# Binder variants against a YdhG-like domain-containing protein

The target was a YdhG-like domain-containing protein from Bacteroidota.

Target sequence: MKTETEKVNEFMQKFNHPLQEEMDAVREIIMKANASIGEHIKWGMPSFFYKNDMATFAPKAKKYVQIVFHKGVLLDDGSGLLEGDHPERRDAKFHNMEDVKAKQSNLGKVVNNWVKIMNQ

Starting minibinder: MTARERRARRARILAELRRRARARGISEAEFERRVEAALPPEEDFDLYFDDYLRLDENSALYEIIRQ

Predicted complex (target, then binder):
């Protein structure tokens, strides 16, 4: 029986996004930001959670890696990482590895803020 | 298909699934969990899927009512 992380590993090996290395890096940043974060496949894509689902990769954009924070309005810190004006969701986008590295610290903060909010 | 038409179709499919889930003894809370696991919010559907799912035994939607 495969674990959820094994299923995500298999997905990431097969998906072959034009920015797959950046997508792998984003996954690693999220998982390392807080040990309480879990991962699984949701809607056919890797998804990250603590108590409730936090964020799910979106597959269709090819010029950047897109990840949707389902309740991103609660997580927006004004850094510019989280984009959009939807009542609840926000997007984060990563255009290349330099962009991933530049946003790494703020991505980690968003993840930890999710855990903090979920513990309230 | 327009946004209005997609909402109506989604509502009809979910209503039928809810009826079947109830008949199978699946609680309302469990039904809602299963719907959330199988389907993104309506406004996000096109981010993840190309075709609207059909209600039949070979679709991912059937897992919502599976015992």
């Amino acid at each position: 029986m495969k674990t959820e992380t094994e299923k995500v590993n298999e997905f990431m090996q097969k998906f072959n996004h034009p920015l797959q290395e950046e997508m792998d890096a984003v996954r690693e940043i999220i998982m390392k930001a807080n040990a309480s974060i879990g991962e699984h496949i949701k809607w056919g894509m890797p998804s990250f959670f603590y108590k409730n689902d936090m964020a799910t990769f979106a597959p269709k954009a090819k010029k950047y890696v897109q990840i949707v924070f389902h309740k991103g309005v609660l997580l927006d810190d004004g850094s510019g990482l989280l984009e959009g004006d939807h009542p609840e969701r926000r997007d984060a986008k990563f255009h290349n590895m330099e962009d991933v590295k530049a946003k790494q610290s703020n991505l980690g903060k968003v993840v930890n803020n999710w855990v903090k909010i979920m513990n309230q | 298909m327009t946004a209005r038409e997609r909402r109506a179709r989604r509502a009809r499919i979910l209503a039928e699934l809810r009826r079947r889930a109830r008949a199978r003894g699946i609680s309302e809370a469990e039904f809602e969990r299963r719907v959330e696991a199988a389907l993104p919010p309506e406004e996000d559907f096109d981010l993840y899927f190309d075709d609207y799912l059909r209600l039949d035994e070979n679709s991912a939607l059937y897992e919502i009512i599976r015992q």

All structures and outcomes described here were predicted by computation, and none was measured experimentally.

## Binder helices 2 and 3

Step 1 made the binder changes p.Glu36Gln, p.Ala38Ile and p.Asp46Tyr, and predicted affinity was much lower than for the start. In helix 2, Glu36 had hydrogen-bonded through its backbone to target Trp43, which Ala38 only grazed. In helix 3, the Asp46 backbone had bonded to target Lys60. The variant could not be placed reliably, so the cause remained unclear.

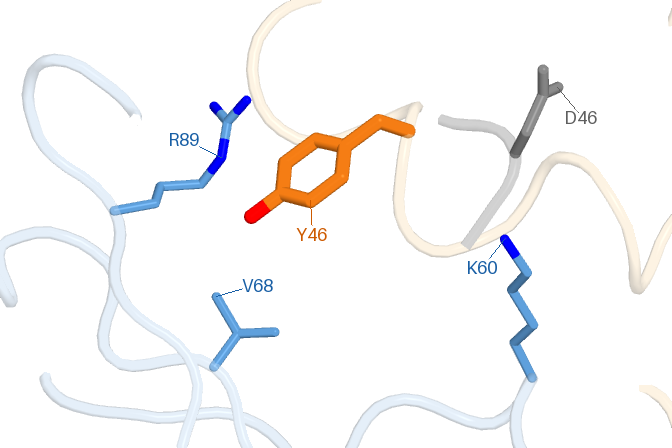
The p.Asp46Tyr change, with the old side chain gray, the new one orange, and target Lys60, Val68 and Arg89 blue. Dashes in these pictures mark polar contacts in a single prediction; a bond that most other predictions lack is treated as absent in the text.

Step 2 applied p.Leu39Met and p.Asp44Gln to the start and ranked far lower. Binder Leu39 had only brushed target Trp43, whereas binder Asp44 had lain against target Arg89 and formed a salt bridge with it. Losing that charge plausibly hurt, though no dependable complex emerged to check.

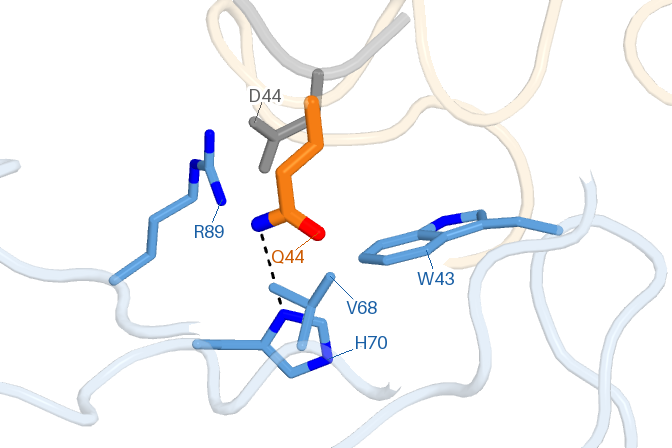
The p.Asp44Gln change with target Trp43, Val68, His70 and Arg89.

## The target loops at Trp43 and Lys60

Step 3 paired p.Ala37Arg with p.Phe49Pro, and the modelled interaction became much stronger, making this the best design so far. Binder Ala37 had scarcely reached the target, but Arg37 formed a backbone-to-backbone hydrogen bond with target Trp43. Binder Phe49 had rested on that tryptophan and bonded through its backbone to target Lys60, while Pro49 sat against target Pro59 and Lys60.

Among other shifts, binder Leu47 gained contact with target Ala58 and a backbone bond with Lys60, as binder Asp46 lost its bond to that lysine. Proline's restricted backbone may have shaped the loop favorably, but neither change was tested alone.

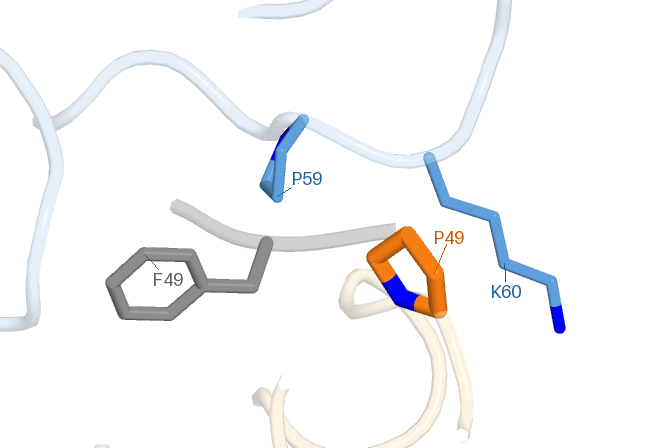
The p.Phe49Pro change with target Pro59 and Lys60, the old binder superimposed on the new pose.

Step 4 added p.Leu47Gln and p.Tyr52Trp to that design, and predicted affinity was lower. Binder Gln47 kept leucine's contacts and added a hydrogen bond to target Gln66. Binder Trp52 touched target Phe15, Gly44, Met45 and Pro59, but lacked tyrosine's bonds to the target backbone at Trp43 and Gly44. The added contacts may not have repaid the cost of stripping water from glutamine or fitting a larger ring.

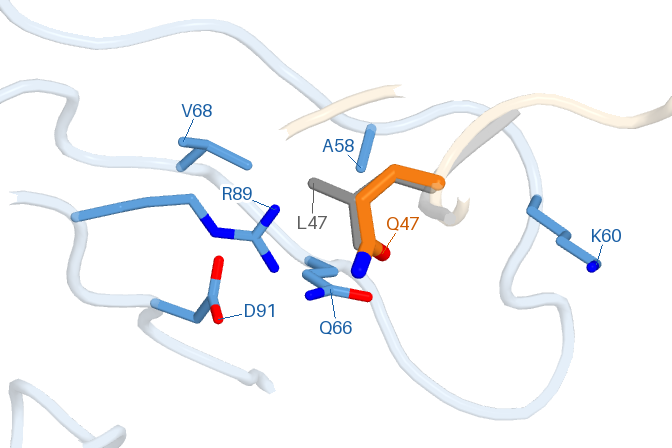
The p.Leu47Gln change with target Ala58, Lys60, Gln66, Val68, Arg89 and Asp91.

In step 5, p.Leu39Phe and p.Pro49Phe were strongly disfavored by the calculation. Binder position 39 stayed at the fringe of target Trp43, while Phe49 found no stable contact to replace proline's. Binder Leu47 also lost its hold on target Ala58 and Lys60. This partial reversal of step 3 suggested that Pro49 helped position its neighbors.

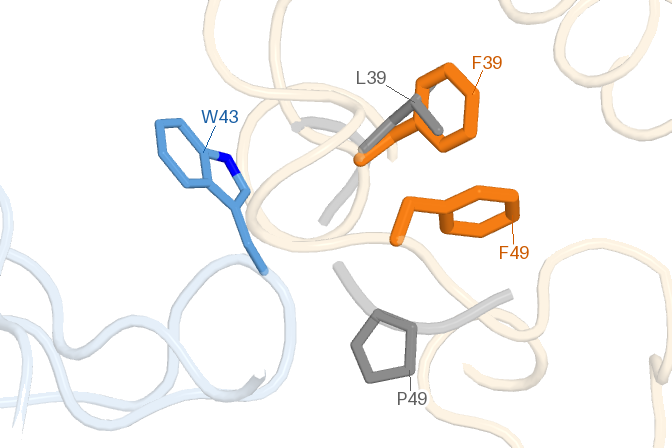
The p.Pro49Phe and p.Leu39Phe changes with target Trp43, the old binder superimposed on the new pose.

Step 6 combined p.Ala38Trp, p.Pro40Tyr and p.Tyr52Asn and ranked far below the best design so far. Binder Pro40 had leaned on target Trp43, Ala38 had skimmed it, and Tyr52 had bonded to the same target loop. No trustworthy arrangement was found, perhaps because the fit around the tryptophan was disturbed from several sides.

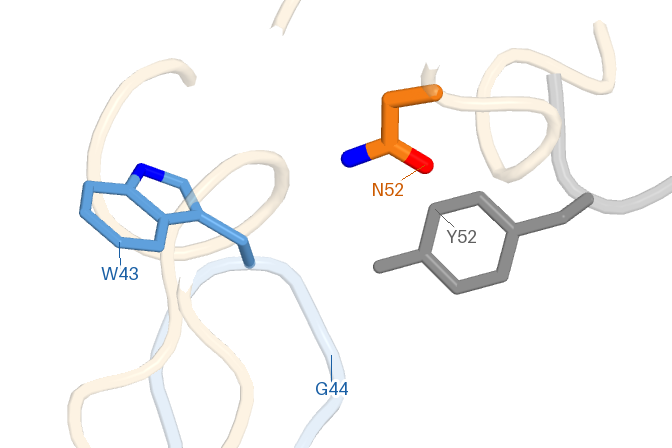
The p.Tyr52Asn change with target Trp43 and Gly44, the variant overlaid on the earlier pose.

With p.Arg37Trp, p.Leu47Trp and p.Pro49Tyr in step 7, the modelled interaction got much weaker. Binder Trp37 kept the backbone bond and reached target His40, Ile41 and Lys42. Binder Tyr49 still met target Pro59 and Lys60, adding a hydrogen bond. However, binder Trp47 lay against target Thr56, Ala58, Pro59 and Val68 without the Lys60 backbone bond, and binder Tyr48 came off target Met45 and Pro59. The large rings probably displaced more useful contacts than they supplied.

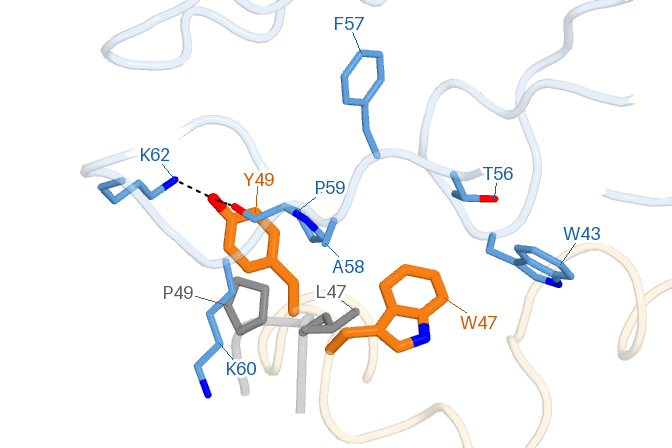
The p.Leu47Trp and p.Pro49Tyr changes with target residues including Thr56, Ala58, Pro59 and Lys60.

## Around target Gly44, His86 and Arg89

Step 8 introduced p.Ala38Val, p.Glu43Asp and p.Tyr52Phe. Predicted affinity was higher, and all three joined Arg37 and Pro49 in the best design so far. Binder Val38 remained peripheral. The shorter Asp43 hydrogen-bonded to target His86, which glutamate had simply rested against, and kept its backbone bond to target Arg89. Binder Phe52 gave up tyrosine's hydrogen bonds and nestled against target Trp43 and Gly44. The hydroxyl thus seemed dispensable, although the gain could not be assigned to one change.

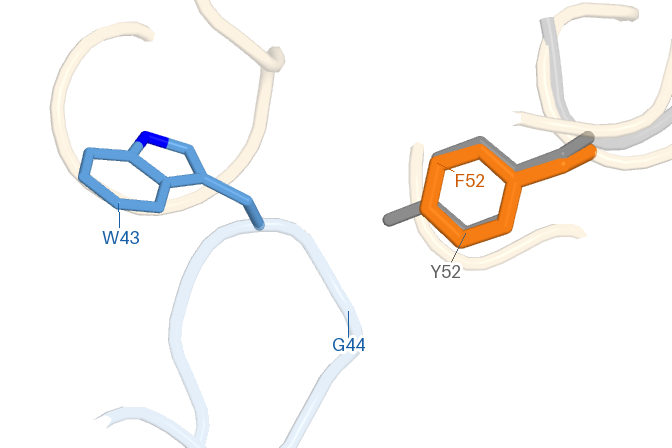
The p.Tyr52Phe change with target Trp43 and Gly44.

Step 9, p.Val38Tyr with p.Asp46Arg, ranked far lower than that design. Both binder residues had made only glancing contacts, and the variant had no reliable placement, so contacts explained little. One possibility was repulsion between the new arginine and target Lys60 or Arg89.

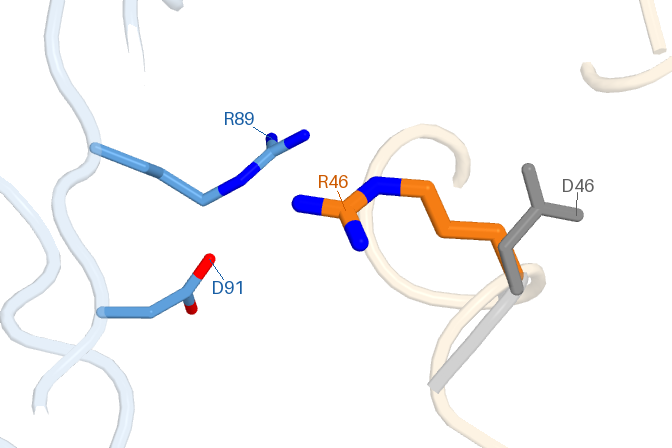
The p.Asp46Arg change with target Arg89 and Asp91.

Step 10 brought in p.Asp43Glu and p.Leu47Pro, which the calculation heavily disfavored, leaving the binding mode unresolved. Binder Leu47 had contacted target Ala58 and Arg89 and shared a backbone bond with Lys60. Proline lacks an amide hydrogen and can distort a helix, making it the likelier cause, since earlier designs had accommodated Glu43.

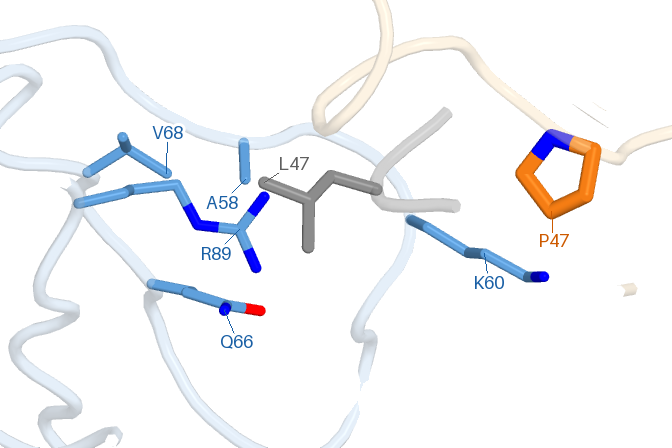
The p.Leu47Pro change overlaid on the earlier pose, with target Ala58, Lys60, Gln66, Val68 and Arg89.

## Target Ala58 to Lys60 and the Trp43 ring

For step 11, with p.Asp46Glu, p.Pro49Phe and p.Phe52Tyr, predicted affinity fell sharply. No credible complex remained to show what replaced binder Pro49 on target Pro59 and Lys60. Because Tyr52 had been tolerated before and Glu46 preserved the charge, suspicion fell on losing the proline, as in step 5.

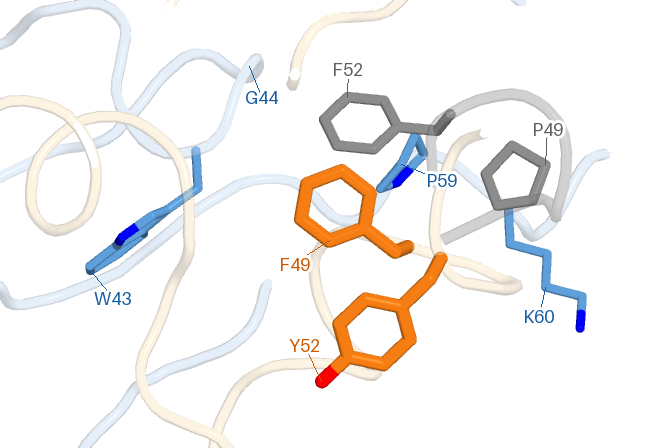
The p.Phe52Tyr and p.Pro49Phe changes overlaid on the earlier pose, with target Trp43, Gly44, Pro59 and Lys60.

Step 12 tried p.Arg37Thr, p.Leu39Trp and p.Leu47Tyr, and the modelled interaction weakened greatly, with no clear docking position. Tyrosine may have been too bulky for leucine's place beside target Ala58 and Arg89. Threonine, a poor helix former, might also have disturbed the backbone bond with target Trp43.

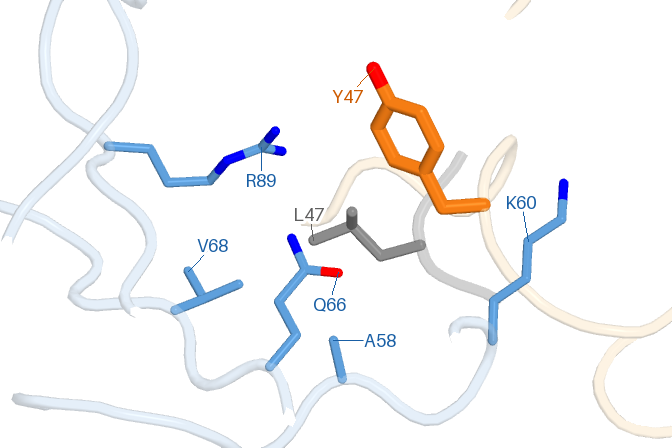
The p.Leu47Tyr change overlaid on the earlier pose, with target Ala58, Lys60, Gln66, Val68 and Arg89.

In step 13, p.Val38Ile, p.Pro40Met and p.Leu47Trp ranked far lower. The new contacts were uncertain, but the binder had lost a rigid proline against target Trp43 as well as the leucine against target Ala58. As in steps 7 and 12, an aromatic residue at binder position 47 accompanied a large drop, though never in isolation.

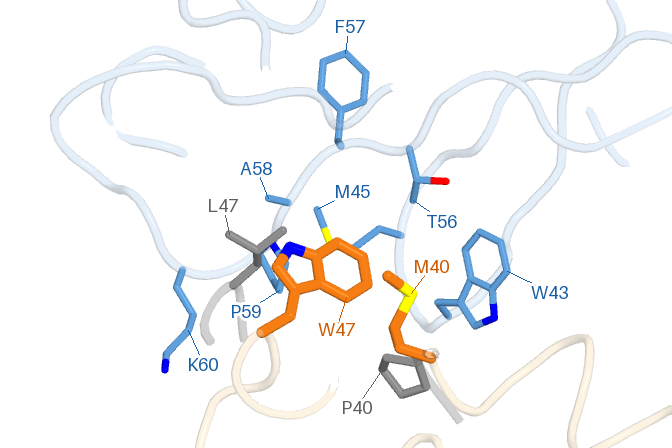
The p.Leu47Trp and p.Pro40Met changes with target residues including Trp43, Met45, Ala58 and Lys60.

## Binder helix 2 beside target Lys42

Step 14 joined p.Glu36Phe to p.Pro40Met and gave much lower predicted affinity, without a convincing complex. Binder Glu36 had formed a salt bridge with target Lys42 while sitting near the like-charged target Asp53. Any relief of that repulsion was apparently outweighed by losing the bridge, the proline contact with target Trp43, or both.

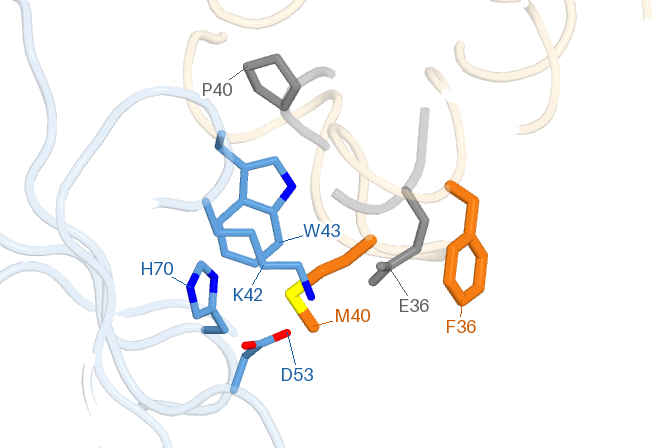
The p.Glu36Phe and p.Pro40Met changes with target Lys42, Trp43, Asp53 and His70.

Step 15 made p.Arg37Met and p.Asp43Thr, leaving the ranking essentially unchanged, and neither was carried forward. Binder Met37 kept the backbone bond with target Trp43 and added contact with Lys42. Binder Thr43 lost the bond to target His86 but kept its backbone bond to Arg89, which gained a salt bridge from binder Asp46. Preserved backbone bonds may explain the tolerance, or gains and losses may have cancelled.

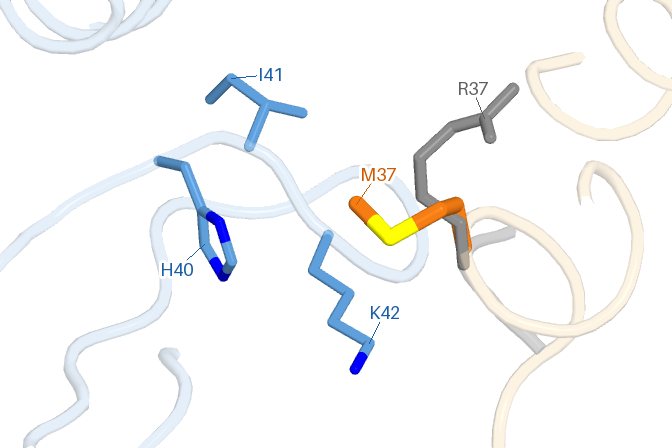
The p.Arg37Met change with target His40, Ile41 and Lys42.

Step 16 comprised p.Glu36Asp, p.Arg37Ala and p.Tyr48Asp, a set strongly disfavored by the calculation. Binder Tyr48 had lain against target Trp43, Met45 and Pro59 and bonded to the Trp43 backbone. A small, charged aspartate probably suited that nonpolar patch poorly. With no dependable structure, effects from the helix 2 changes could not be excluded.

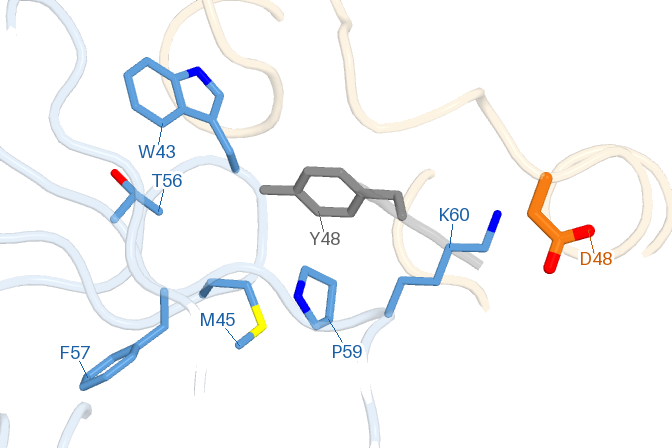
The p.Tyr48Asp change overlaid on the earlier pose, with target residues including Trp43, Met45 and Pro59.

## What this target wants from a binder

The best design overall came from step 8 and ranked far above the start, carrying p.Ala37Arg, p.Ala38Val, p.Glu43Asp, p.Phe49Pro and p.Tyr52Phe. Its interface was predicted with confidence.

Final sequence: MTARERRARRARILAELRRRARARGISEAEFERRVERVLPPEDDFDLYPDDFLRLDENSALYEIIRQ

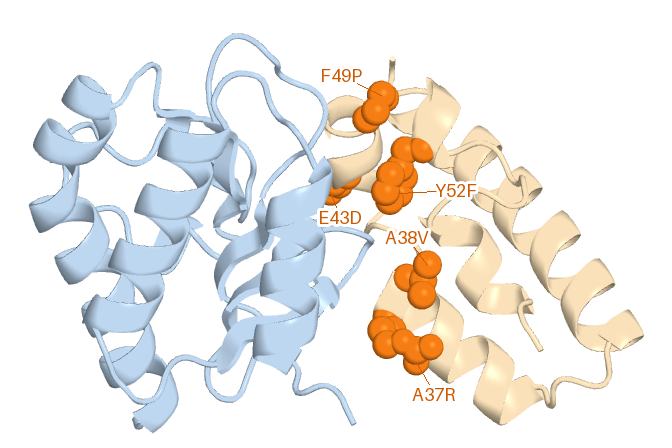
The whole final complex, with the target pale blue, the binder pale orange and side chains that differ from the start as orange spheres.

The predictions favored surrounding target Trp43 with rings, supplied by binder Pro40, Pro41, Tyr48 and Phe52. Along target Ala58 to Lys60, they favored a medium-sized aliphatic residue at binder position 47 and proline at 49. Acidic binder residues completed the interface, with Glu36, Asp43 and Asp44 meeting target Lys42, His86 and Arg89, respectively. Binder positions 37 and 43 bonded through their backbones and allowed some side-chain variety.

Disfavored variants included those with aromatics at binder positions 38, 39, 47 or 49, proline at 47, arginine at 46, or replacements for Glu36, Pro40, Asp44 or Tyr48. Every step combined changes, so these single-position preferences remained inferences. Overall, the predictions favored preserving backbone hydrogen bonds and a close fit over adding bulk.